Single-residue edits to an antibody Fv modelled against a bacterial DUF7669 domain-containing protein

The starting design was an antibody Fv with the following heavy-chain and light-chain variable domains: VH: QVQLVQSGAEVKKPGASVKVSCKASGYTFTSAEMHWVRQAPGQGLEWMGEINPSKGFTNYNEKFKSRVTMTRDTSTSTVYMELSSLRSEDTAVYYCARLRVSTGLDLWGQGTTVTVSS VL: DIQMTQSPSSLSASVGDRVTITCRASQGIRDFLAWYQQKPGKAPKLLIYSASKLHTGVPSRFSGSGSGTDFTFTISSLQPEDIATYYCQQDFLLPFTFGQGTKLEIK

It was set against a bacterial DUF7669 domain-containing protein, possibly one domain of it, with this sequence: MGAKEEVLAAAKIVIKSRGINEFAVGEVIQYMQKNKTKYKEPTIRSQIVSRCCVNSPKHHDDQYKYFKRIRKNTYKILEF

The predicted pose of the binder on its target:
């Protein structure tokens, strides 16, 4: 399972109990670290805020449409 | 025919609640977000919130968060918006609208007029 | 919240005229900007999304441009059926926000 797939799966778990589609970057990082991910924090953060985020500050040509930033340090899931 | 059909007009007293329905047809109900937008008489458009109809997850405009609940019923392809503790300022036309990724609000219901008066 | 400011609030033009409406965001929204048409008593109708992309079935006389904070909506040759109120809307961050609207009338 690659970094983007693991990050998406973790984000889905983080929001599951709330019924509200929003998460902070740190919540996903904390969940993945608790579950002994092989990925380092900067990699996880880059996936959430950039590679997998449709409205990241910098555009990526091969961007994955998993997340959207909805306000400061707060993201929603686009793909379930 | 791709459409969103909303429930009929409502007249309410201050302090009551209203629940507006929005039935989707002609497309896969779970494939797109459903949003609610209202318009007070002679005013512009105000976004209230969204629901993911596949999983039922929501995001609300903070202005309404304490008073609004959005739900869905996948067996009837219907989304509901309930607004409680109604005030005269809540008098508006309430629209449901579909959002597909990267396309804007491309399908709108006909609107439901809610009138709050003493 | 991102504030959207439209200009002008209203305008009157003749059939065949080029019509321009502007929309300014209070912060950068890249190209996350849509334009809607609303006729009296009707729901809004999507015309343009992603600042410049024409929605399916919308006549080519409608166009949009801009990115960042400054956006322009243009009708190249005004038709009688274009009488409506026009709204811009950002879908960059939540809450989604709309401009206050521009009421367009035919002389």
């Amino acid at each position: 399972m690659g970094a983007k797939e693991e990050v998406l799966a973790a984000a889905k778990i983080v929001i599951k109990s709330r019924g509200i589609n929003e998460f902070a970057v740190g919540e996903v990082i904390q969940y993945m670290q608790k579950n002994k991910t092989k990925y380092k924090e900067p990699t996880i953060r880059s996936q959430i805020v950039s590679r997998c985020c449709v409205n990241s500050p910098k555009h990526h040509d091969d961007q994955y449409k998993y997340f959207k930033r909805i306000r400061k340090n707060t993201y929603k899931i686009l793909e379930f | 025919q791709v459409q969103l059909v909303q429930s009929g007009a409502e007249v309410k007293k201050p302090g009551a609640s209203v629940k507006v329905s929005c039935k989707a047809s002609g497309y896969t109900f779970t494939s797109a977000e459903m949003h609610w937008v209202r318009q007070a008489p002679g005013q512009g458009l105000e976004w209230m919130g969204e629901i993911n109809p596949s999983k039922g997850f929501t995001n609300y405009n903070e202005k309404f968060k304490s008073r609004v609940t959005m739900t869905r019923d996948t067996s009837t392809s219907t989304v509901y918006m309930e607004l409680s503790s109604l005030r005269s300022e809540d008098t508006a036309v309430y629209y449901c609208a579909r959002l597909r990724v990267s396309t804007g609000l491309d399908l709108w219901g006909q609107g439901t007029t809610v009138t709050v008066s003493s | 919240d991102i504030q959207m400011t439209q200009s002008p609030s209203s305008l009157s033009a003749s059939v065949g005229d080029r019509v321009t409406i502007t929309c300014r965001a209070s912060q950068g929204i890249r190209d996350f900007l849509a334009w809607y048409q609303q006729k009296p008593g009707k729901a809004p109708k999507l015309l343009i999304y992603s600042a410049s992309k024409l929605h399916t079935g919308v006549p080519s006389r409608f166009s949009g441009s801009g990115s960042g904070t400054d956006f322009t909506f243009t009708i190249s040759s005004l038709q009688p059926e274009d009488i409506a109120t026009y709204y811009c809307q950002q879908d960059f961050l939540l809450p989604f926000t709309f401009g206050q609207g521009t009421k367009l009338e035919i002389k």

Residues are numbered sequentially along each chain, not by an antibody convention. All structures, and every gain, loss or lack of change described here, came from computation rather than measurement.

The Fv sat on the target mainly through two loops. Heavy-chain CDR-H2 lay against target Ile15, Lys16, Gly19, Asn21 and Phe80, while light-chain CDR-L3 ran along the target strand from Lys68 to Ile70 and reached target Asn55. Heavy-chain Glu33 and Glu50 formed salt bridges with target Lys76, and light-chain CDR-L1 met the target loop from Val54 to Ser56.

Round 1. Light-chain Leu94→Tyr altered a CDR-L3 residue that packed against target Ile70 and shared a backbone hydrogen bond with it. The edit gave a predicted gain and became the current lead. Tyrosine kept both contacts and also packed against and hydrogen-bonded to target Lys76. Its ring probably suited the lysine's aliphatic stem, and its hydroxyl the charged tip.

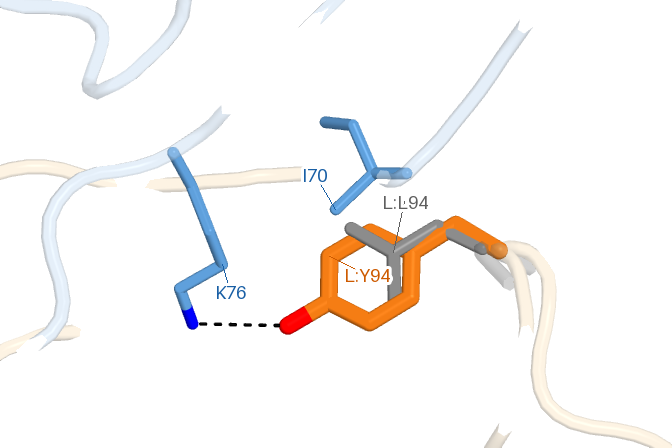
Light-chain Leu94→Tyr beside target Ile70 and Lys76, with the old side chain in gray, the new one in orange and target residues in blue. In every panel, a dashed line is a polar contact in that particular model; the text follows the consensus of the predictions, so the two can differ.

Round 2. Heavy-chain Phe57→Ala removed a CDR-H2 ring that rested on target Ile15, Gly19, Ile20, Asn21 and Phe80. The modelled interface deteriorated. Alanine reached only Ile20 and Asn21, suggesting that a methyl group was too small to cover this partly hydrophobic patch.

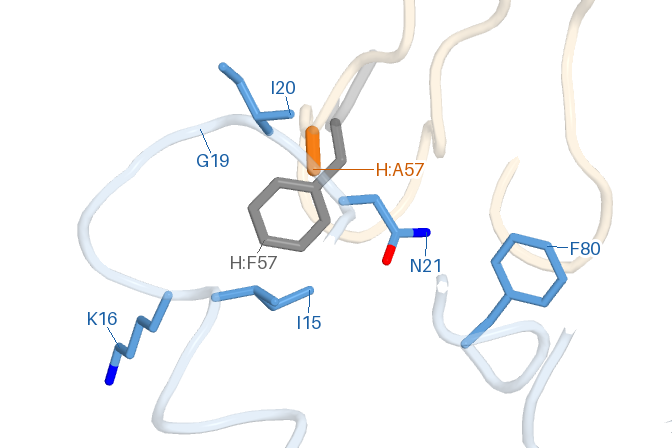
Heavy-chain Phe57→Ala with target Ile15, Gly19, Ile20, Asn21 and Phe80.

Round 3. Heavy-chain Phe57→Glu put an acid in place of the same ring. A large predicted loss followed. The Fv could no longer be placed reliably on the target, so no new contacts could be assigned. Losing the ring while forcing a charge against nonpolar side chains was a plausible cause.

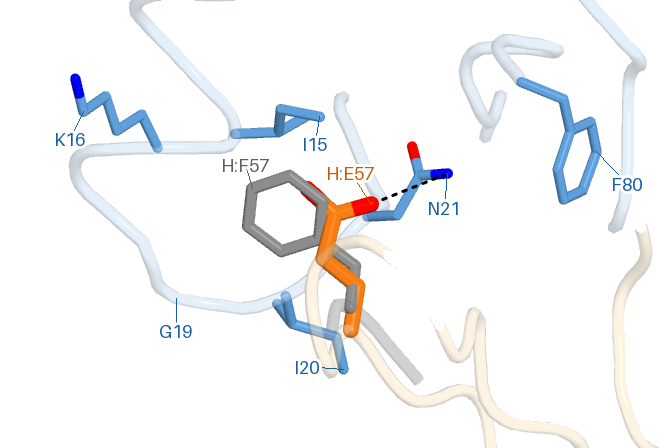
Heavy-chain Phe57→Glu near target Ile15, Lys16, Asn21 and Phe80.

Round 4. Heavy-chain Thr58→Val changed a CDR-H2 residue that only grazed target Gly19, Ile20 and Asn21 in the current lead. This was predicted to be beneficial and was carried forward. Val58 made backbone hydrogen bonds to target Gly19 and Asn21, as threonine had in the starting design, and heavy-chain Asn59 packed against Asn21. Since the bonds involved the main chain, valine may have acted indirectly by settling the loop.

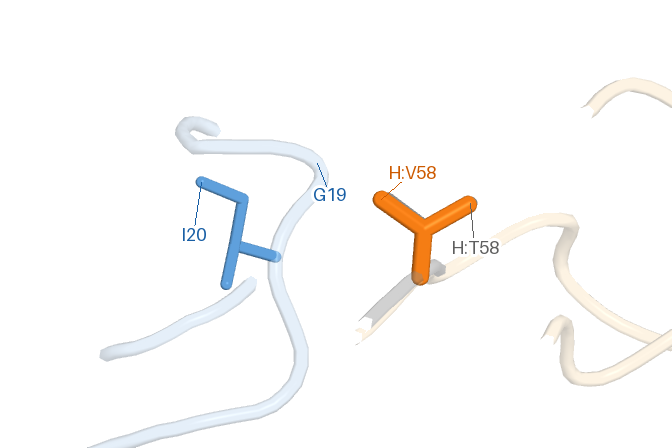
Heavy-chain Thr58→Val next to target Gly19 and Ile20.

Round 5. Heavy-chain Lys55→Asn shortened a CDR-H2 side chain that lay against target Phe80. The predicted effect was neutral, and lysine was retained. Asparagine scarcely reached Phe80, so this particular contact seemed to contribute little.

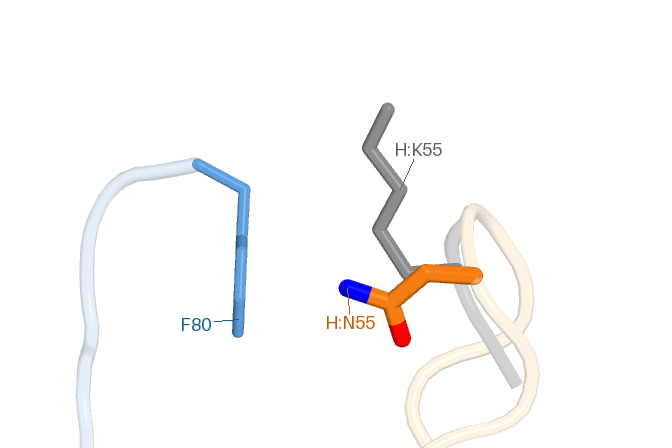
Heavy-chain Lys55→Asn beside target Phe80.

Round 6. Heavy-chain Val101→Lys lengthened a CDR-H3 residue in marginal contact with target Lys65. The modelled interface was essentially unchanged, and the edit was not kept. The new lysine packed against target Leu78, apparently trading one peripheral contact for another.

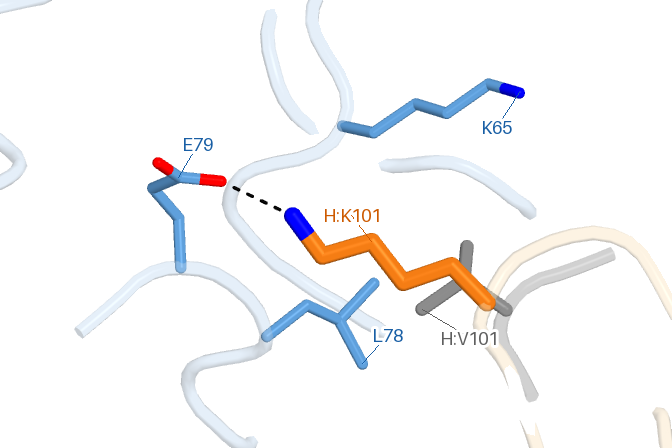
Heavy-chain Val101→Lys with target Lys65, Leu78 and Glu79.

Round 7. Light-chain His55→Tyr replaced a CDR-L2 residue that had no persistent contact with the target. Neither gain nor loss was predicted, and the current lead stood. Tyrosine made no lasting contact either, consistent with a position outside the interface.

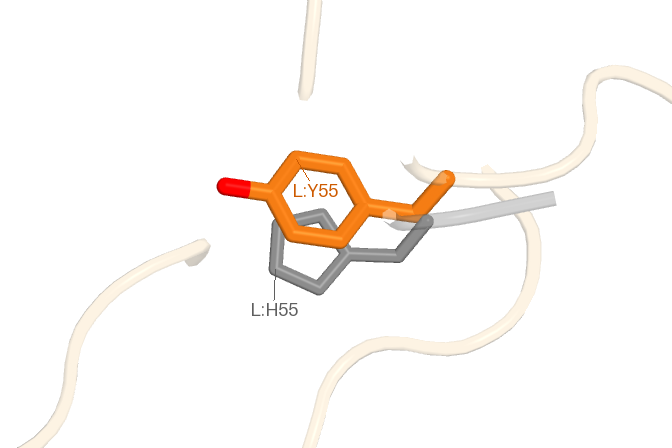
Light-chain His55→Tyr, with no target residue near enough to be drawn.

Round 8. Light-chain Tyr94→Trp enlarged the ring that packed against target Ile70 and Lys76 and hydrogen-bonded to the latter. The modelled interface deteriorated sharply. Tryptophan kept the packing and the backbone bond to Ile70, but the hydrogen bond to Lys76 disappeared, as did that between heavy-chain Val58 and target Asn21. The missing hydroxyl probably mattered, and the bulkier ring may also have displaced the neighbouring heavy-chain loop.

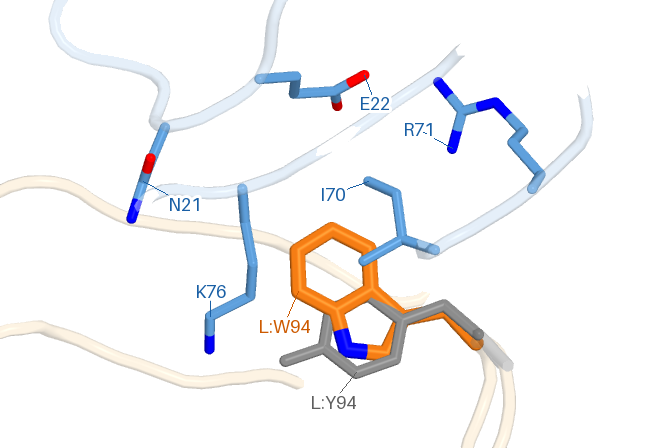
Light-chain Tyr94→Trp among target Asn21, Glu22, Ile70, Arg71 and Lys76.

Round 9. Heavy-chain Phe57→Ser substituted a small polar residue for the ring, which now touched target Ile15, Lys16, Gly19, Asn21 and Phe80. The edit was predicted to be deleterious. Serine packed against Asn21 alone. As with alanine, heavy-chain Glu33 and Ser54 took over from Lys55 against target Phe80, which evidently did not make up for the ring.

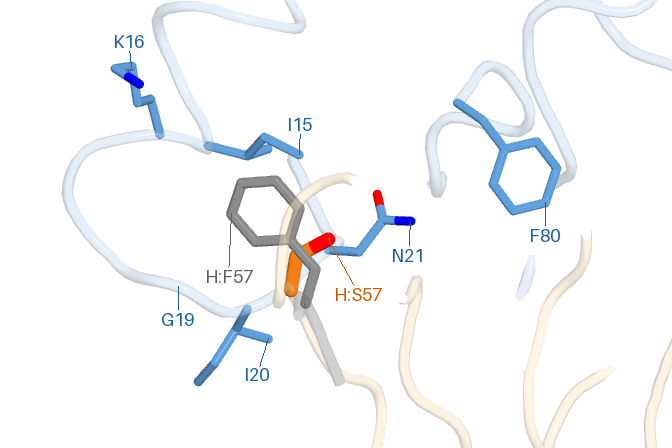
Heavy-chain Phe57→Ser with target Ile15, Lys16, Gly19, Asn21 and Phe80.

Round 10. Light-chain Phe96→His introduced a more polar ring at a CDR-L3 position that just brushed target Lys68. It was predicted to be neutral and was set aside. Histidine touched Lys68 just as lightly, and although light-chain Tyr94 stopped packing against target Lys76, the position appeared to tolerate either ring.

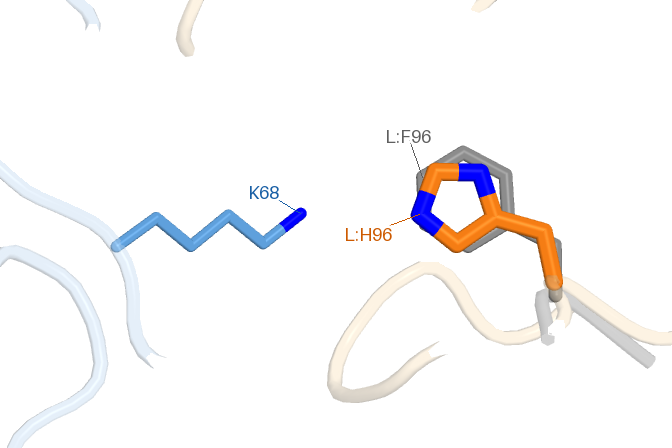
Light-chain Phe96→His near target Lys68.

Round 11. Heavy-chain Asn52→Ala trimmed a CDR-H2 side chain that packed against target Phe80. The result was a predicted loss. Alanine had no stable contact with the target and was probably too short to reach Phe80. Farther away, light-chain Arg30 lost hydrogen bonds to target Val54 and His59.

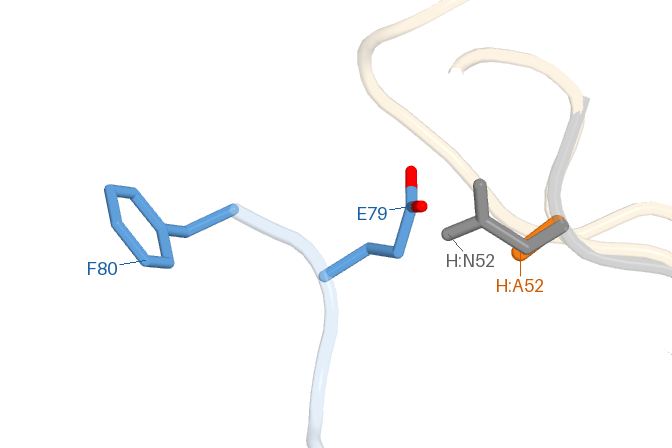
Heavy-chain Asn52→Ala with target Glu79 and Phe80.

Round 12. Light-chain Leu93→Asp placed a charge where CDR-L3 packed against target Arg69 and Ile70. This was predicted to be strongly deleterious, and no dependable binding arrangement emerged. An acid might seem suited to a nearby arginine, but leucine had probably been covering the nonpolar part of that side chain along with Ile70, which a short carboxylate could not do.

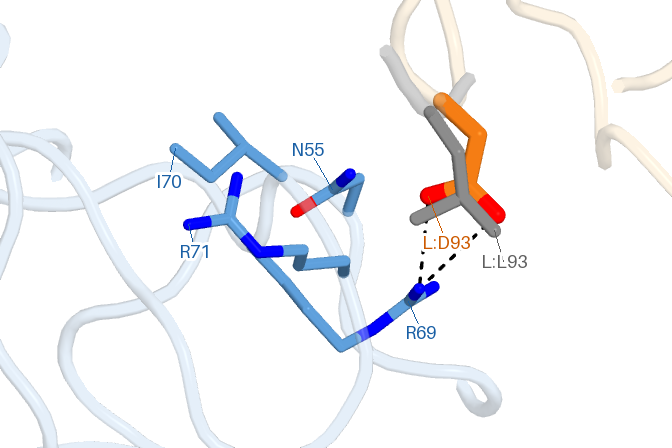
Light-chain Leu93→Asp beside target Asn55, Arg69, Ile70 and Arg71.

Round 13. Light-chain Phe92→Leu removed the ring from a CDR-L3 residue that packed against target Asn55 and bonded to it through the backbone. The modelled interface worsened. Leucine preserved both contacts, although light-chain Arg30 lost its bonds to target Val54 and His59. The contacts did not clearly explain the result; a flat ring may simply have covered Asn55 better.

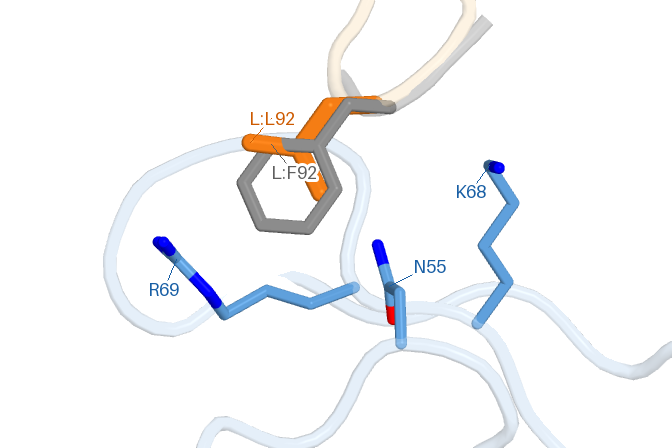
Light-chain Phe92→Leu with target Asn55, Lys68 and Arg69.

Round 14. Heavy-chain Phe57→Trp put a larger aromatic group on the patch formed by target Ile15, Lys16, Gly19, Asn21 and Phe80. No appreciable change was predicted, so phenylalanine stayed. Tryptophan packed against target Ile15, Asn21 and Ile77, while heavy-chain Asn52 gained a hydrogen bond to the backbone of target Glu79. Together with the alanine, serine and glutamate variants, this suggested that the site needed a large hydrophobic surface more than one exact ring.

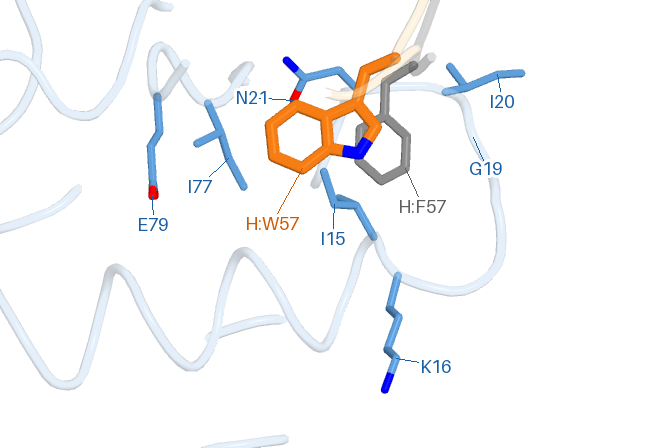
Heavy-chain Phe57→Trp with target Ile15, Lys16, Asn21, Ile77 and Glu79.

Round 15. Heavy-chain Glu50→Asp shortened a CDR-H2 acid that formed a salt bridge with target Lys76. The modelled interface improved, and this variant became the current lead. Aspartate kept the bridge, and heavy-chain Asn59 gained a hydrogen bond to the same lysine, perhaps because the shorter acid left it room. Light-chain Arg30 again lost its bonds to target Val54 and His59, so their loss alone was unlikely to explain rounds 11 and 13.

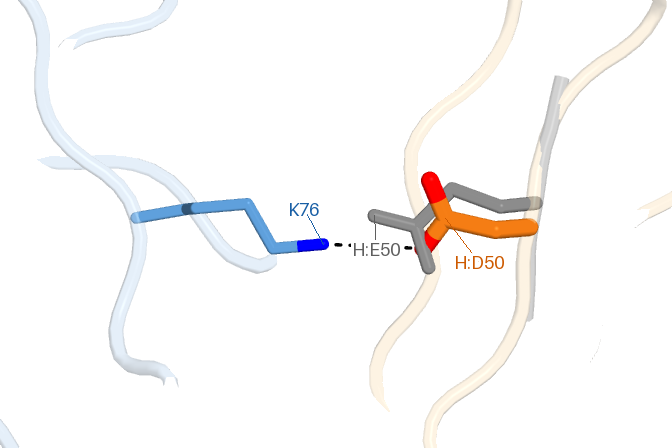
Heavy-chain Glu50→Asp beside target Lys76.

Round 16. Heavy-chain Asn52→Phe installed a ring where asparagine packed against target Phe80. The edit brought a predicted loss and was dropped. Phenylalanine also packed against Phe80, so the contacts offered no explanation. With alanine also disfavoured, asparagine's intermediate size or its polarity may have suited the loop.

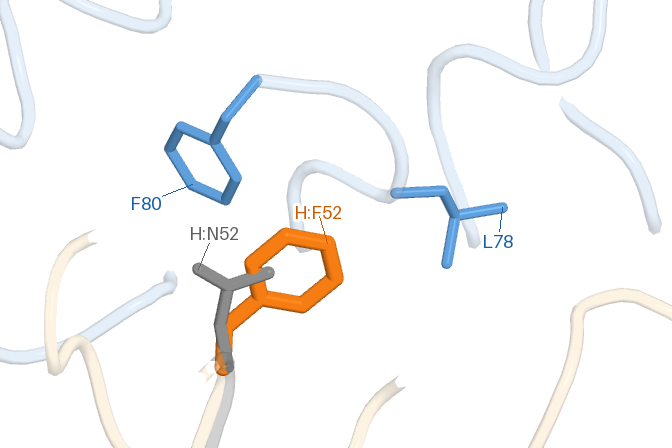
Heavy-chain Asn52→Phe with target Leu78 and Phe80.

The best design overall combined light-chain Leu94→Tyr with heavy-chain Thr58→Val/Glu50→Asp. It showed a large predicted gain over the start, and its interface was modelled with confidence. Its sequence was: VH: QVQLVQSGAEVKKPGASVKVSCKASGYTFTSAEMHWVRQAPGQGLEWMGDINPSKGFVNYNEKFKSRVTMTRDTSTSTVYMELSSLRSEDTAVYYCARLRVSTGLDLWGQGTTVTVSS VL: DIQMTQSPSSLSASVGDRVTITCRASQGIRDFLAWYQQKPGKAPKLLIYSASKLHTGVPSRFSGSGSGTDFTFTISSLQPEDIATYYCQQDFLYPFTFGQGTKLEIK

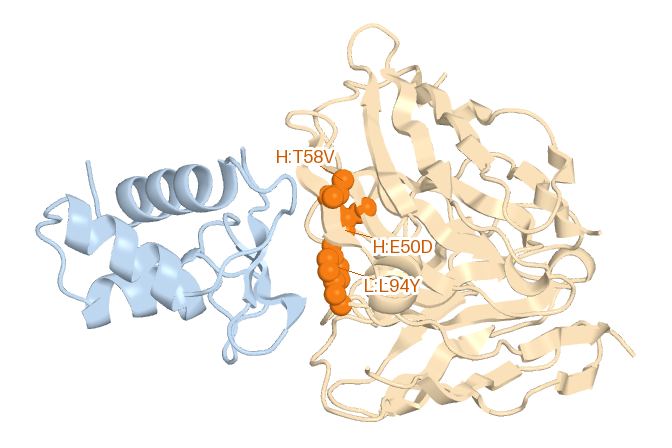
The final complex, with the target in pale blue, the binder in pale orange and the side chains that differ from the start as orange spheres.

The predictions favoured a binder that surrounded target Lys76 with acids and hydrogen-bonding groups: heavy-chain Glu33, Asp50 and Asn59, and light-chain Tyr94. They also favoured a large aromatic residue at heavy-chain 57 over the patch around target Ile15 and Asn21, valine at 58 bonding to the target backbone, and asparagine at 52 beside target Phe80. In the light chain, they preferred phenylalanine at 92 against target Asn55 and hydrophobic leucine at 93 against target Arg69 and Ile70. Heavy-chain 55 and 101 and light-chain 55 and 96 tolerated the one alternative tried at each. The clearest predicted liabilities were acids at heavy-chain 57 or light-chain 93 and tryptophan at light-chain 94, followed by small residues at heavy-chain 57, alanine or phenylalanine at heavy-chain 52, and leucine at light-chain 92.